Scientist: Our target is a Bacteroidota protein containing a peptidase M15A C-terminal domain, and our binder is a nanobody.

The target sequence, possibly just one domain: MSKLGTYFTLEELTITNENIDNTPGDLAKQKLKALVKNLLDPVRKMYGFPICVNSGFRTLAVNKAIGGATKPISQHTKGEAADLECADNAKLFYLIRDNFDYDQLIWEEGNNLQPDWVHVSYKTKGNRKQILKFKNKKQVSFTQKLEL

The starting nanobody: QVQLQESGGGLVQPGSSLRLSCAASGFNFERSNMHWVRQAPGKGPEWVSIIHPLTGTTNYATSVKGRFSISRDNPSKTLYLQMNSLRPEDSAVYYCARRNHGYKGKLLGGGFDYRGQGTQVTVSS

This is the structural model for those sequences.
């Protein structure tokens, strides 16, 4: 397995359930290395427990096949994002929010206490530190209470 | 069609071991994170464990860590949960599950794709 840092490999960051080639080009690999070095490895070290990657890099074909964002195009297609889960997704979310520089941090689905997974993105320049919540596949503002 | 079929549960005494199995079909099991989730009567679903398809990275809920071991056999598309030192509080219906990836996933019980009936584990003296 090709390590991108201490805790993450190229193979896990390019995993897909689709029967479609998901090989990153050189620029996307460079972006994945930056994501790992500057965000995912430090996060994993501070969290102290294993973190599983649900999805990392996606080719445009993979992104289309799974119905990923196109307007704007998903940062997964640029090698800038990863979807993560672990034993305590909420703890992971708040740890990232409070301690790290990120572009997007997203509470994906779940309930008020636990997301189903955490989406995080990183850019070497111009990180927005944008925090979002998604429920029932729709963006929900932080001032809006989630209804079940 | 995605299908998941759990088996191996039963009625056992505290301190016993059980091994659960989950037969999977209709999706690319070899590329999917797989989970065990359990639900006790009158409670919501409780996540138990995850295993990564490529790295074999595992993680466990604190309530089961050190006692339970998740494993997979990709050629046979089978997921396992070895449960040791069982306690009454482990009594539940156990489900294997995959999580929907990306934007379009189906949301089934906390974002998991539950397709089987589960297998009952009852730990009682």
């Amino acid at each position: 397995m090709s390590k991108l840092g201490t805790y993450f490999t190229l193979e896990e960051l390019t995993i897909t359930n689709e029967n479609i080639d998901n090989t990153p080009g050189d620029l996307a690999k460079q972006k994945l290395k930056a994501l790992v070095k500057n965000l995912l490895d430090p996060v994993r070290k501070m969290y102290g427990f294993p973190i599983c990657v649900n999805s990392g890099f996606r080719t445009l074909a993979v992104n289309k096949a799974i119905g990923g964002a196109t307007k704007p195009i998903s940062q997964h297609t640029k090698g800038e994002a990863a979807d993560l889960e672990c034993a305590d997704n909420a703890k992971l979310f708040y740890l990232i929010r409070d301690n790290f520089d990120y572009d997007q941090l997203i509470w994906e689905e779940g309930n008020n206490l636990q997301p189903d997974w955490v989406h995080v993105s990183y850019k070497t320049k111009g990180n927005r530190k944008q925090i979002l919540k998604f429920k029932n596949k729709k963006q929900v503002s932080f001032t809006q209470k989630l209804e079940l | 069609q995605v299908q998941l079929q759990e088996s191996g549960g039963g009625l056992v005494q505290p301190g016993s071991s059980l091994r659960l199995s989950c037969a999977a079909s209709g999706f690319n099991f070899e590329r999917s994170n797989m989970h065990w989730v359990r639900q006790a009567p009158g409670k919501g679903p409780e996540w138990v464990s995850i295993i990564h398809p490529l790295t074999g990275t595992t993680n466990y809920a604190t309530s089961v860590k050190g006692r339970f071991s998740i494993s997979r056999d990709n050629p046979s598309k089978t997921l396992y949960l070895q449960m040791n030192s069982l306690r009454p509080e482990d009594s539940a219906v156990y489900y294997c599950a995959r999580r929907n990836h990306g934007y379009k996933g189906k949301l089934l019980g906390g974002g998991f794709d539950y397709r089987g009936q589960g297998t009952q584990v009852t730990v009682s003296s």

What is the site like?

Colleague: It includes a target strand from Ile51 to Ser55, a stretch from Glu11 to Asn19, and acidic residues such as Glu85, Glu108, Glu109 and Asp116. Numbering is sequential along each chain, without an antibody scheme. All the structures are computer models, and every effect on binding is predicted from them rather than measured.

Scientist: Compare each mutant with the incumbent, the best design so far. What does R99H in CDR3 do?

Colleague: The modelled interaction gets much weaker. The binder's Arg99 forms salt bridges with target Glu85 and Asp116 and lies against Trp117. Histidine is shorter and mostly neutral, so it probably cannot serve this acidic patch, though the mutant cannot be placed reliably.

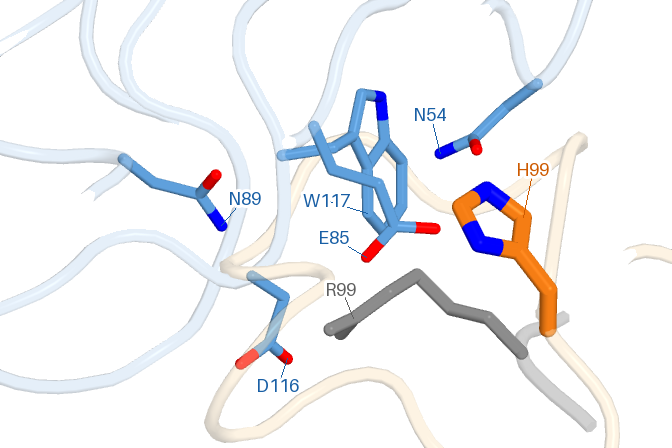
R99H laid onto the earlier pose, with the old side chain gray, the new one orange, and target residues including Glu85 and Asp116 blue. In every panel, a dashed line is a polar contact in that particular model; only those that persist from model to model count as bonds in the text.

Scientist: And H35T in CDR1, with R99S and Y103T in CDR3?

Colleague: They are expected to hurt badly. The substitutions remove Arg99, the histidine that hydrogen-bonds to target Glu85, and the tyrosine touching target Gly67. The new binding geometry is uncertain, and the blame cannot be divided.

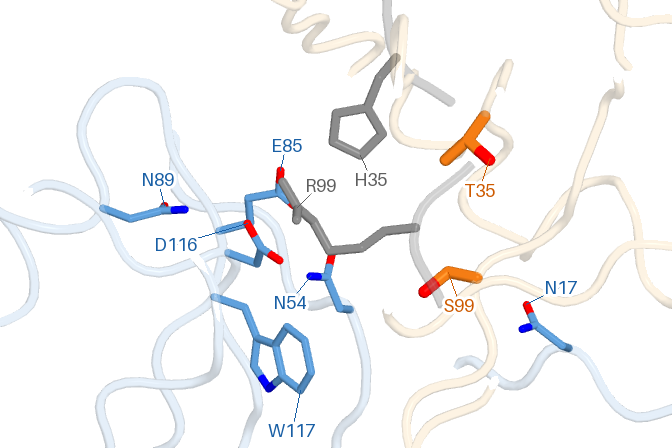
R99S and H35T near target Glu85, Asp116 and Trp117.

Scientist: What about N28Q in CDR1 with N59R in CDR2?

Colleague: That pair is predicted to destabilize the complex greatly. Binder Asn28 only grazes the target, whereas Asn59 hydrogen-bonds to the backbone of target Pro50 and touches Ala87. A long arginine may fit poorly there, but no dependable pose emerges to show it.

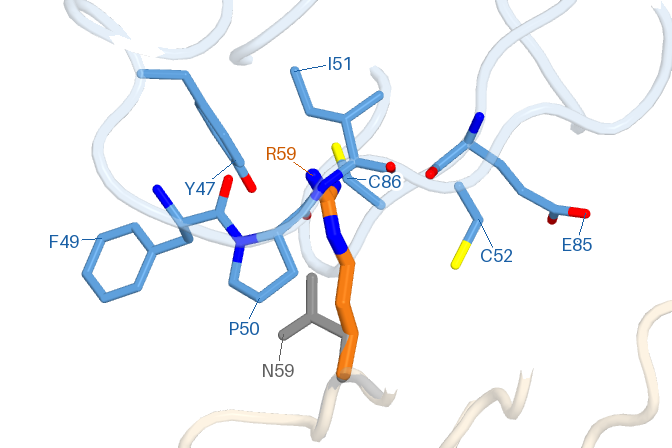
N59R laid onto the earlier pose, near target Pro50, Cys52 and Cys86.

Scientist: How do R99T and K104Y in CDR3 fare?

Colleague: They are predicted to be very harmful. Threonine cannot make arginine's salt bridges, and tyrosine replaces a lysine resting on target Ile66 and Gly67. Both remove positive charge, but where the new side chains would sit is unclear.

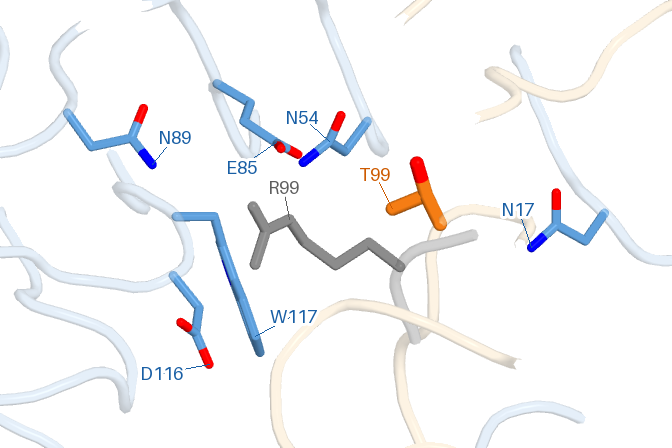
R99T beside target Glu85, Asp116 and Trp117.

Scientist: What happens with N100A, in the same loop?

Colleague: The modelled interaction gets much stronger, and this mutant becomes the incumbent. Binder Asn100 only brushes target Trp117, and alanine has no lasting contact. Elsewhere, binder Arg31 reaches target Ile15 and binder Asn33 bonds to target Glu85, although Arg99 loses its Asp116 salt bridge. The contacts hardly explain so large a gain; perhaps the smaller residue lets the loop settle better.

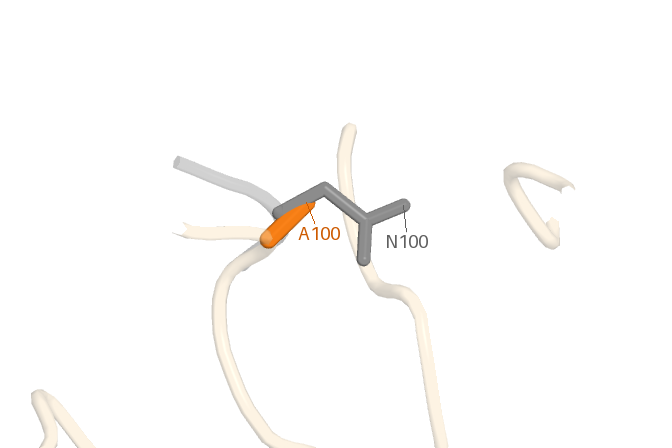
N100A, with no target residue close enough to draw.

Scientist: And H52F in CDR2?

Colleague: It is expected to hurt a great deal. Both rings lie against target Cys52, but only histidine hydrogen-bonds to the Val53 backbone, suggesting that its polar nitrogen matters. Binder Asn28 also loses its bonds to target Asn17 and Asn19.

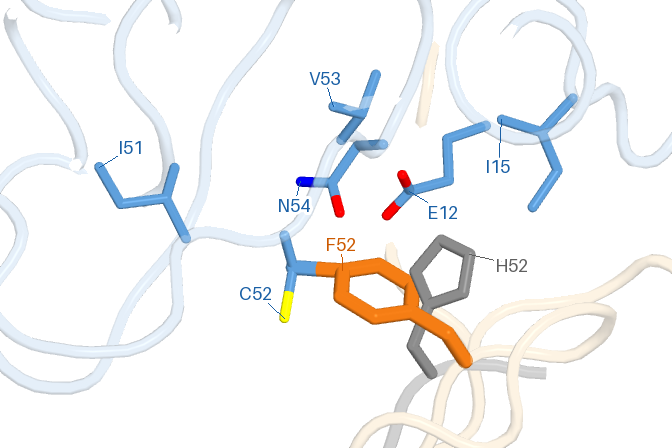
H52F near target Glu12, Cys52 and Val53.

Scientist: What of T55V in CDR2, with L107Y and G110S in CDR3?

Colleague: Together they are predicted to destabilize the complex severely. In the incumbent, Thr55 meets target Glu12, Leu107 meets target Glu109 and Lys137, and Gly110 skims target Asp116. Lost polarity or added bulk could matter, but the mutant's placement is too uncertain to tell.

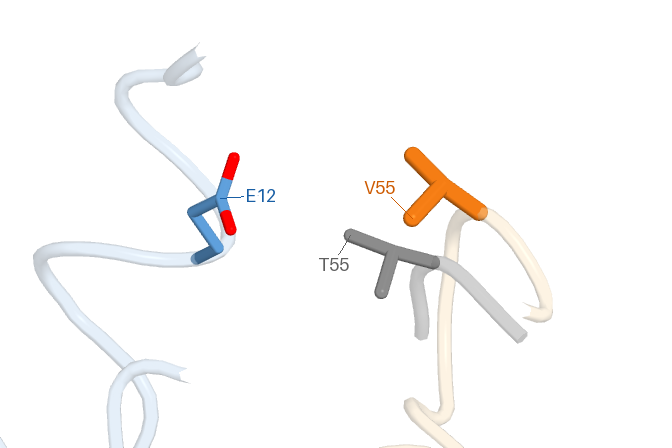
T55V beside target Glu12.

Scientist: How does S32L in CDR1 compare?

Colleague: The modelled interaction gets weaker. Serine hydrogen-bonds to target Asn17, while leucine merely leans on it, probably a poor trade beside a polar amide. Binder Tyr103 also loses contact with target Ile66 and Gly67.

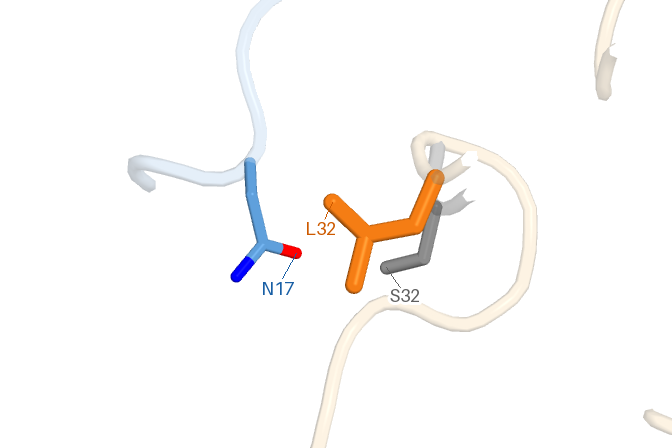
S32L beside target Asn17.

Scientist: And T58I in CDR2 with H101K in CDR3?

Colleague: They are predicted to stabilize the complex greatly, and both are carried forward. Lysine keeps histidine's contact with target Asn17 and adds hydrogen bonds to the backbone and side chain of Asn54, while its own backbone bonds to target Arg58. Binder position 58 scarcely reaches target Pro50 either way. Lysine's flexible reach is a plausible explanation, but neither substitution is tested alone.

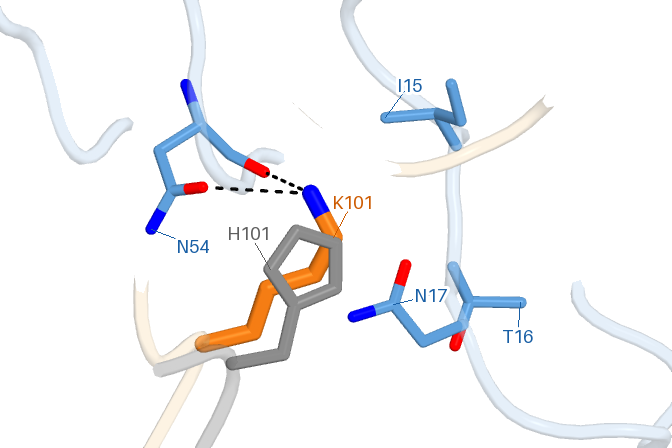
H101K near target Asn17 and Asn54.

Scientist: What about N28K, I50H and F112Y, one in each CDR?

Colleague: This set is expected to help, giving a new incumbent. His50 keeps isoleucine's contacts with target Cys52 and Glu85 and adds Cys86. Lys28 rests on target Asn19 but gives up asparagine's hydrogen bonds, and neither ring at 112 steadily engages the target. A polar histidine may suit the neighboring glutamate, though the credit belongs to the set.

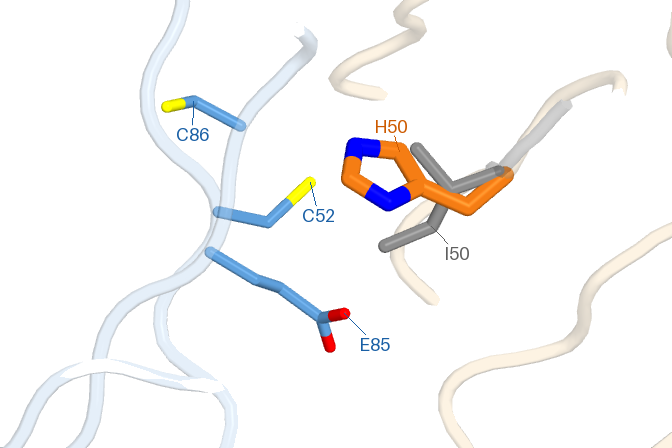
I50H beside target Cys52, Glu85 and Cys86.

Scientist: How do N59Y in CDR2 and Y103K in CDR3 turn out?

Colleague: The modelled interaction gets far weaker. By now, binder Tyr103 hydrogen-bonds to target Glu108 and Glu109 and nestles against Trp117 and Lys137. Lysine there touches only target Phe134, so positive charge seems no replacement for the ring and hydroxyl. Tyr59 keeps the bond to target Pro50 but may share the blame.

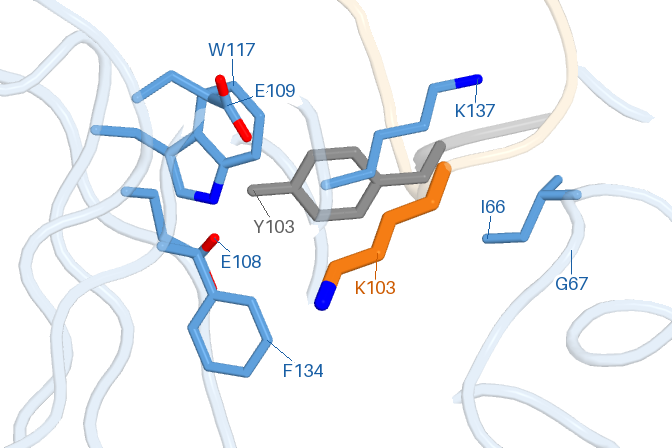
Y103K among target Glu108, Glu109, Trp117, Phe134 and Lys137.

Scientist: And R31K and N33D in CDR1, plus R99G?

Colleague: They are predicted to be highly harmful, with no trustworthy arrangement of the complex. Binder Arg31 and Asn33 normally bond to the backbones of target Glu18 and Val53, respectively. Glycine removes the salt bridge to target Glu85, and aspartate may add repulsion near that acid.

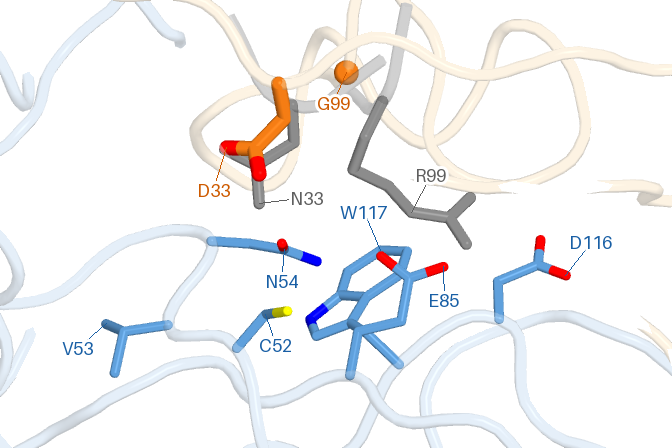
R99G and N33D near target Val53, Glu85 and Asp116.

Scientist: What do R98I and K104Y in CDR3 do?

Colleague: They are expected to hurt substantially. Arg98 has only a glancing contact with target Asn17, which isoleucine loses. Tyr104 hardly reaches target Ile66, losing the backbone-to-backbone bond that lysine makes, and binder His35 lets go of target Glu85. Either substitution might reshape the loop.

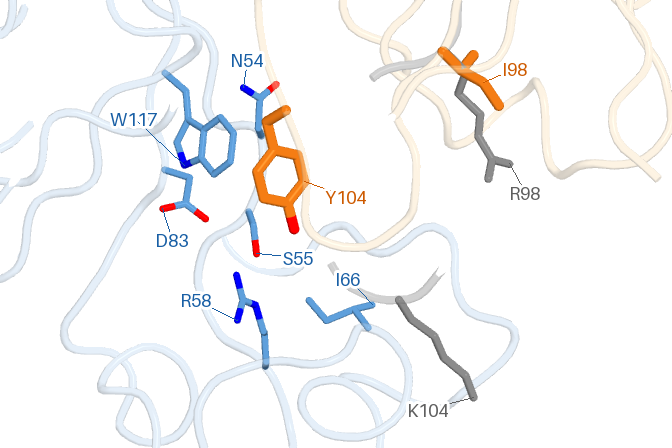
K104Y and R98I, with the old binder laid onto the new pose, near target Asn54, Arg58 and Ile66.

Scientist: What about R31A in CDR1 with G110Y in CDR3?

Colleague: The pair is predicted to be harmless but no improvement, so the incumbent stays. Alanine still touches target Ile15 but loses the bond to the Glu18 backbone, which binder Lys28 picks up, possibly compensating. Tyr110, like glycine, only skims target Asp116.

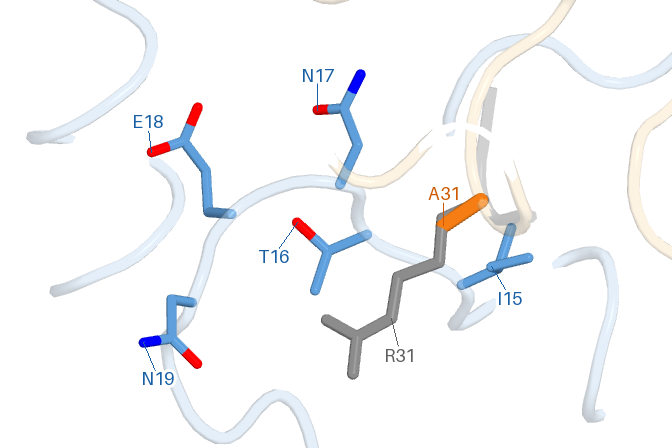
R31A along target Ile15 to Asn19.

Scientist: And the CDR3 neighbors A100T and K101L?

Colleague: They are predicted to destabilize the complex. Threonine touches target Trp117, and leucine touches target Asn17 and Asn54, but both positions lose their hydrogen bonds to Asn54. The added packing apparently does not repay that loss.

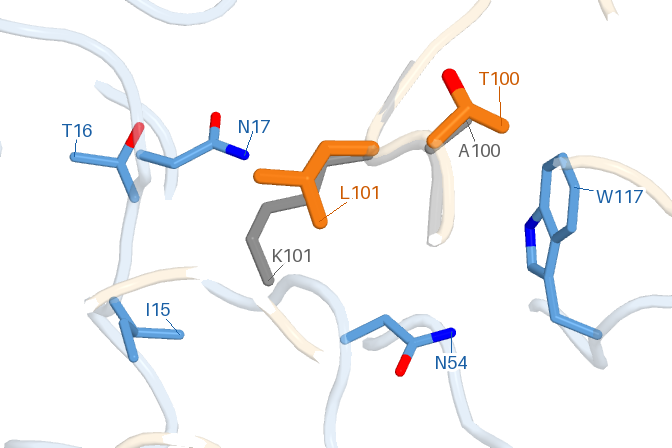
K101L and A100T near target Asn17, Asn54 and Trp117.

Scientist: How does K104S fare?

Colleague: The modelled interaction is about unchanged, and the substitution is not kept. Serine preserves the packing and backbone bond with target Ile66 and adds a bond to the Ala65 backbone. Lysine's charge and length therefore seem dispensable here.

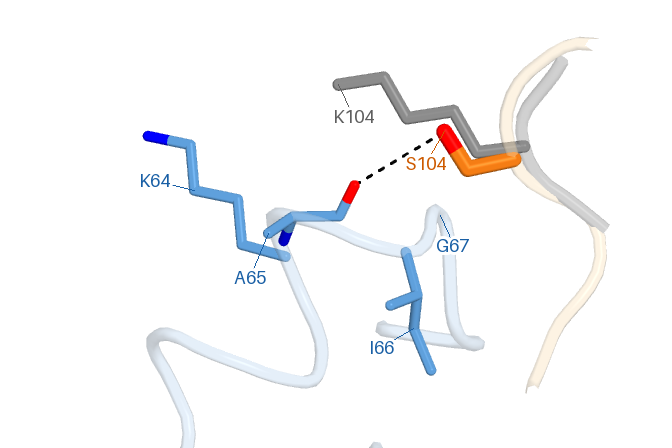
K104S beside target Ala65 and Ile66.

Scientist: And K104S combined with K28T in CDR1?

Colleague: That is expected neither to help nor to hurt, leaving the incumbent in place. Ser104 behaves as before, while Thr28 trades lysine's contact with target Asn19 for a bond to the Asn17 backbone, apparently an even exchange.

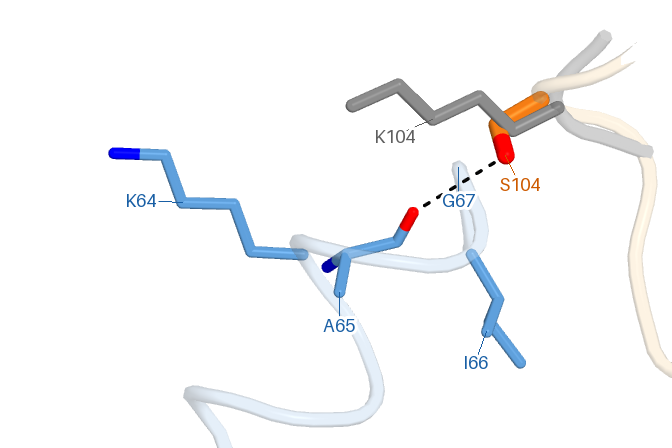
K104S alongside target Lys64 to Gly67.

Scientist: What of I58V in CDR2, with R99Y and L107I in CDR3?

Colleague: The modelled interaction gets much weaker. Tyr99 contacts target Asn17 and Asn54 but abandons Glu85 and Asp116, and Ile107 loses leucine's hold on target Glu109 and Lys137. Val58 stays peripheral. Losing arginine's charge probably contributes, as in the other mutants at 99.

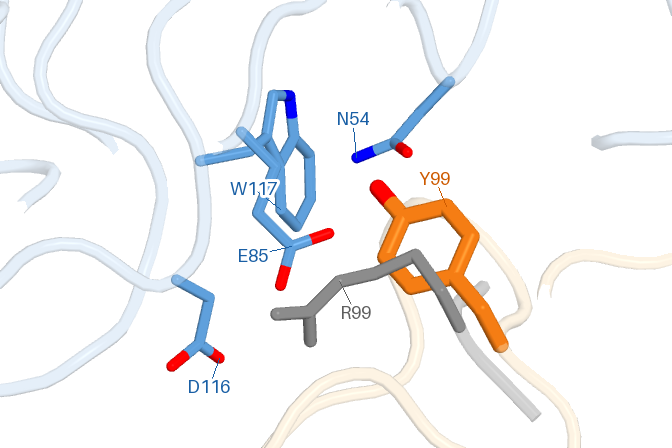
R99Y near target Asn54, Glu85 and Asp116.

Scientist: Which design is best overall?

Colleague: The one carrying N28K, I50H, T58I, N100A, H101K and F112Y. Its interface is modelled with confidence, and its predicted interaction is far stronger than the starting nanobody's.

Its sequence is: QVQLQESGGGLVQPGSSLRLSCAASGFKFERSNMHWVRQAPGKGPEWVSHIHPLTGTINYATSVKGRFSISRDNPSKTLYLQMNSLRPEDSAVYYCARRAKGYKGKLLGGGYDYRGQGTQVTVSS

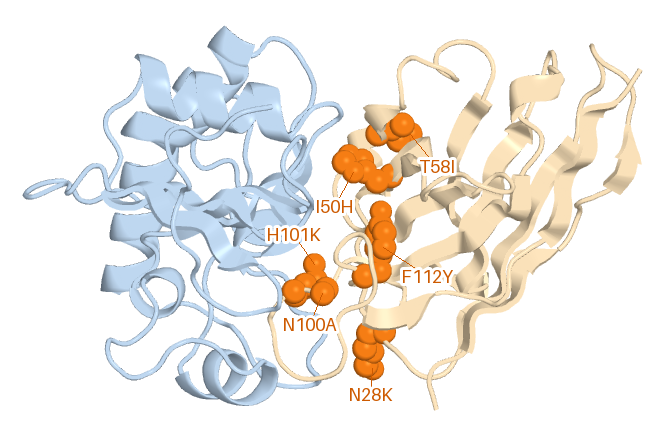
The whole final complex, with the target pale blue, the binder pale orange, and side chains that differ from the start as orange spheres.

Scientist: So what does this target want from a binder?

Colleague: The predictions favor charged and polar partners for its acids. Binder Arg99 pairs with target Glu85, supported by His35 and His50, while binder Tyr103 offers a ring and hydroxyl around target Glu108, Glu109 and Trp117. They also favor hydrogen bonds to the target backbone between Pro50 and Asn54, from binder Asn33, His52, Asn59 and Lys101, along with a small polar Ser32 and a compact Ala100. Single substitutions support the choices at 32, 52, 99 and 100; the others rest on contacts and combined changes.

Binder positions 28, 31 and 110 tolerate some variation, and 104 accepts serine, which keeps its backbone bond. The predictions argue against replacing Arg99, enlarging Ala100, or trading hydrogen-bonding side chains for hydrophobic ones at 32, 52 and probably 101.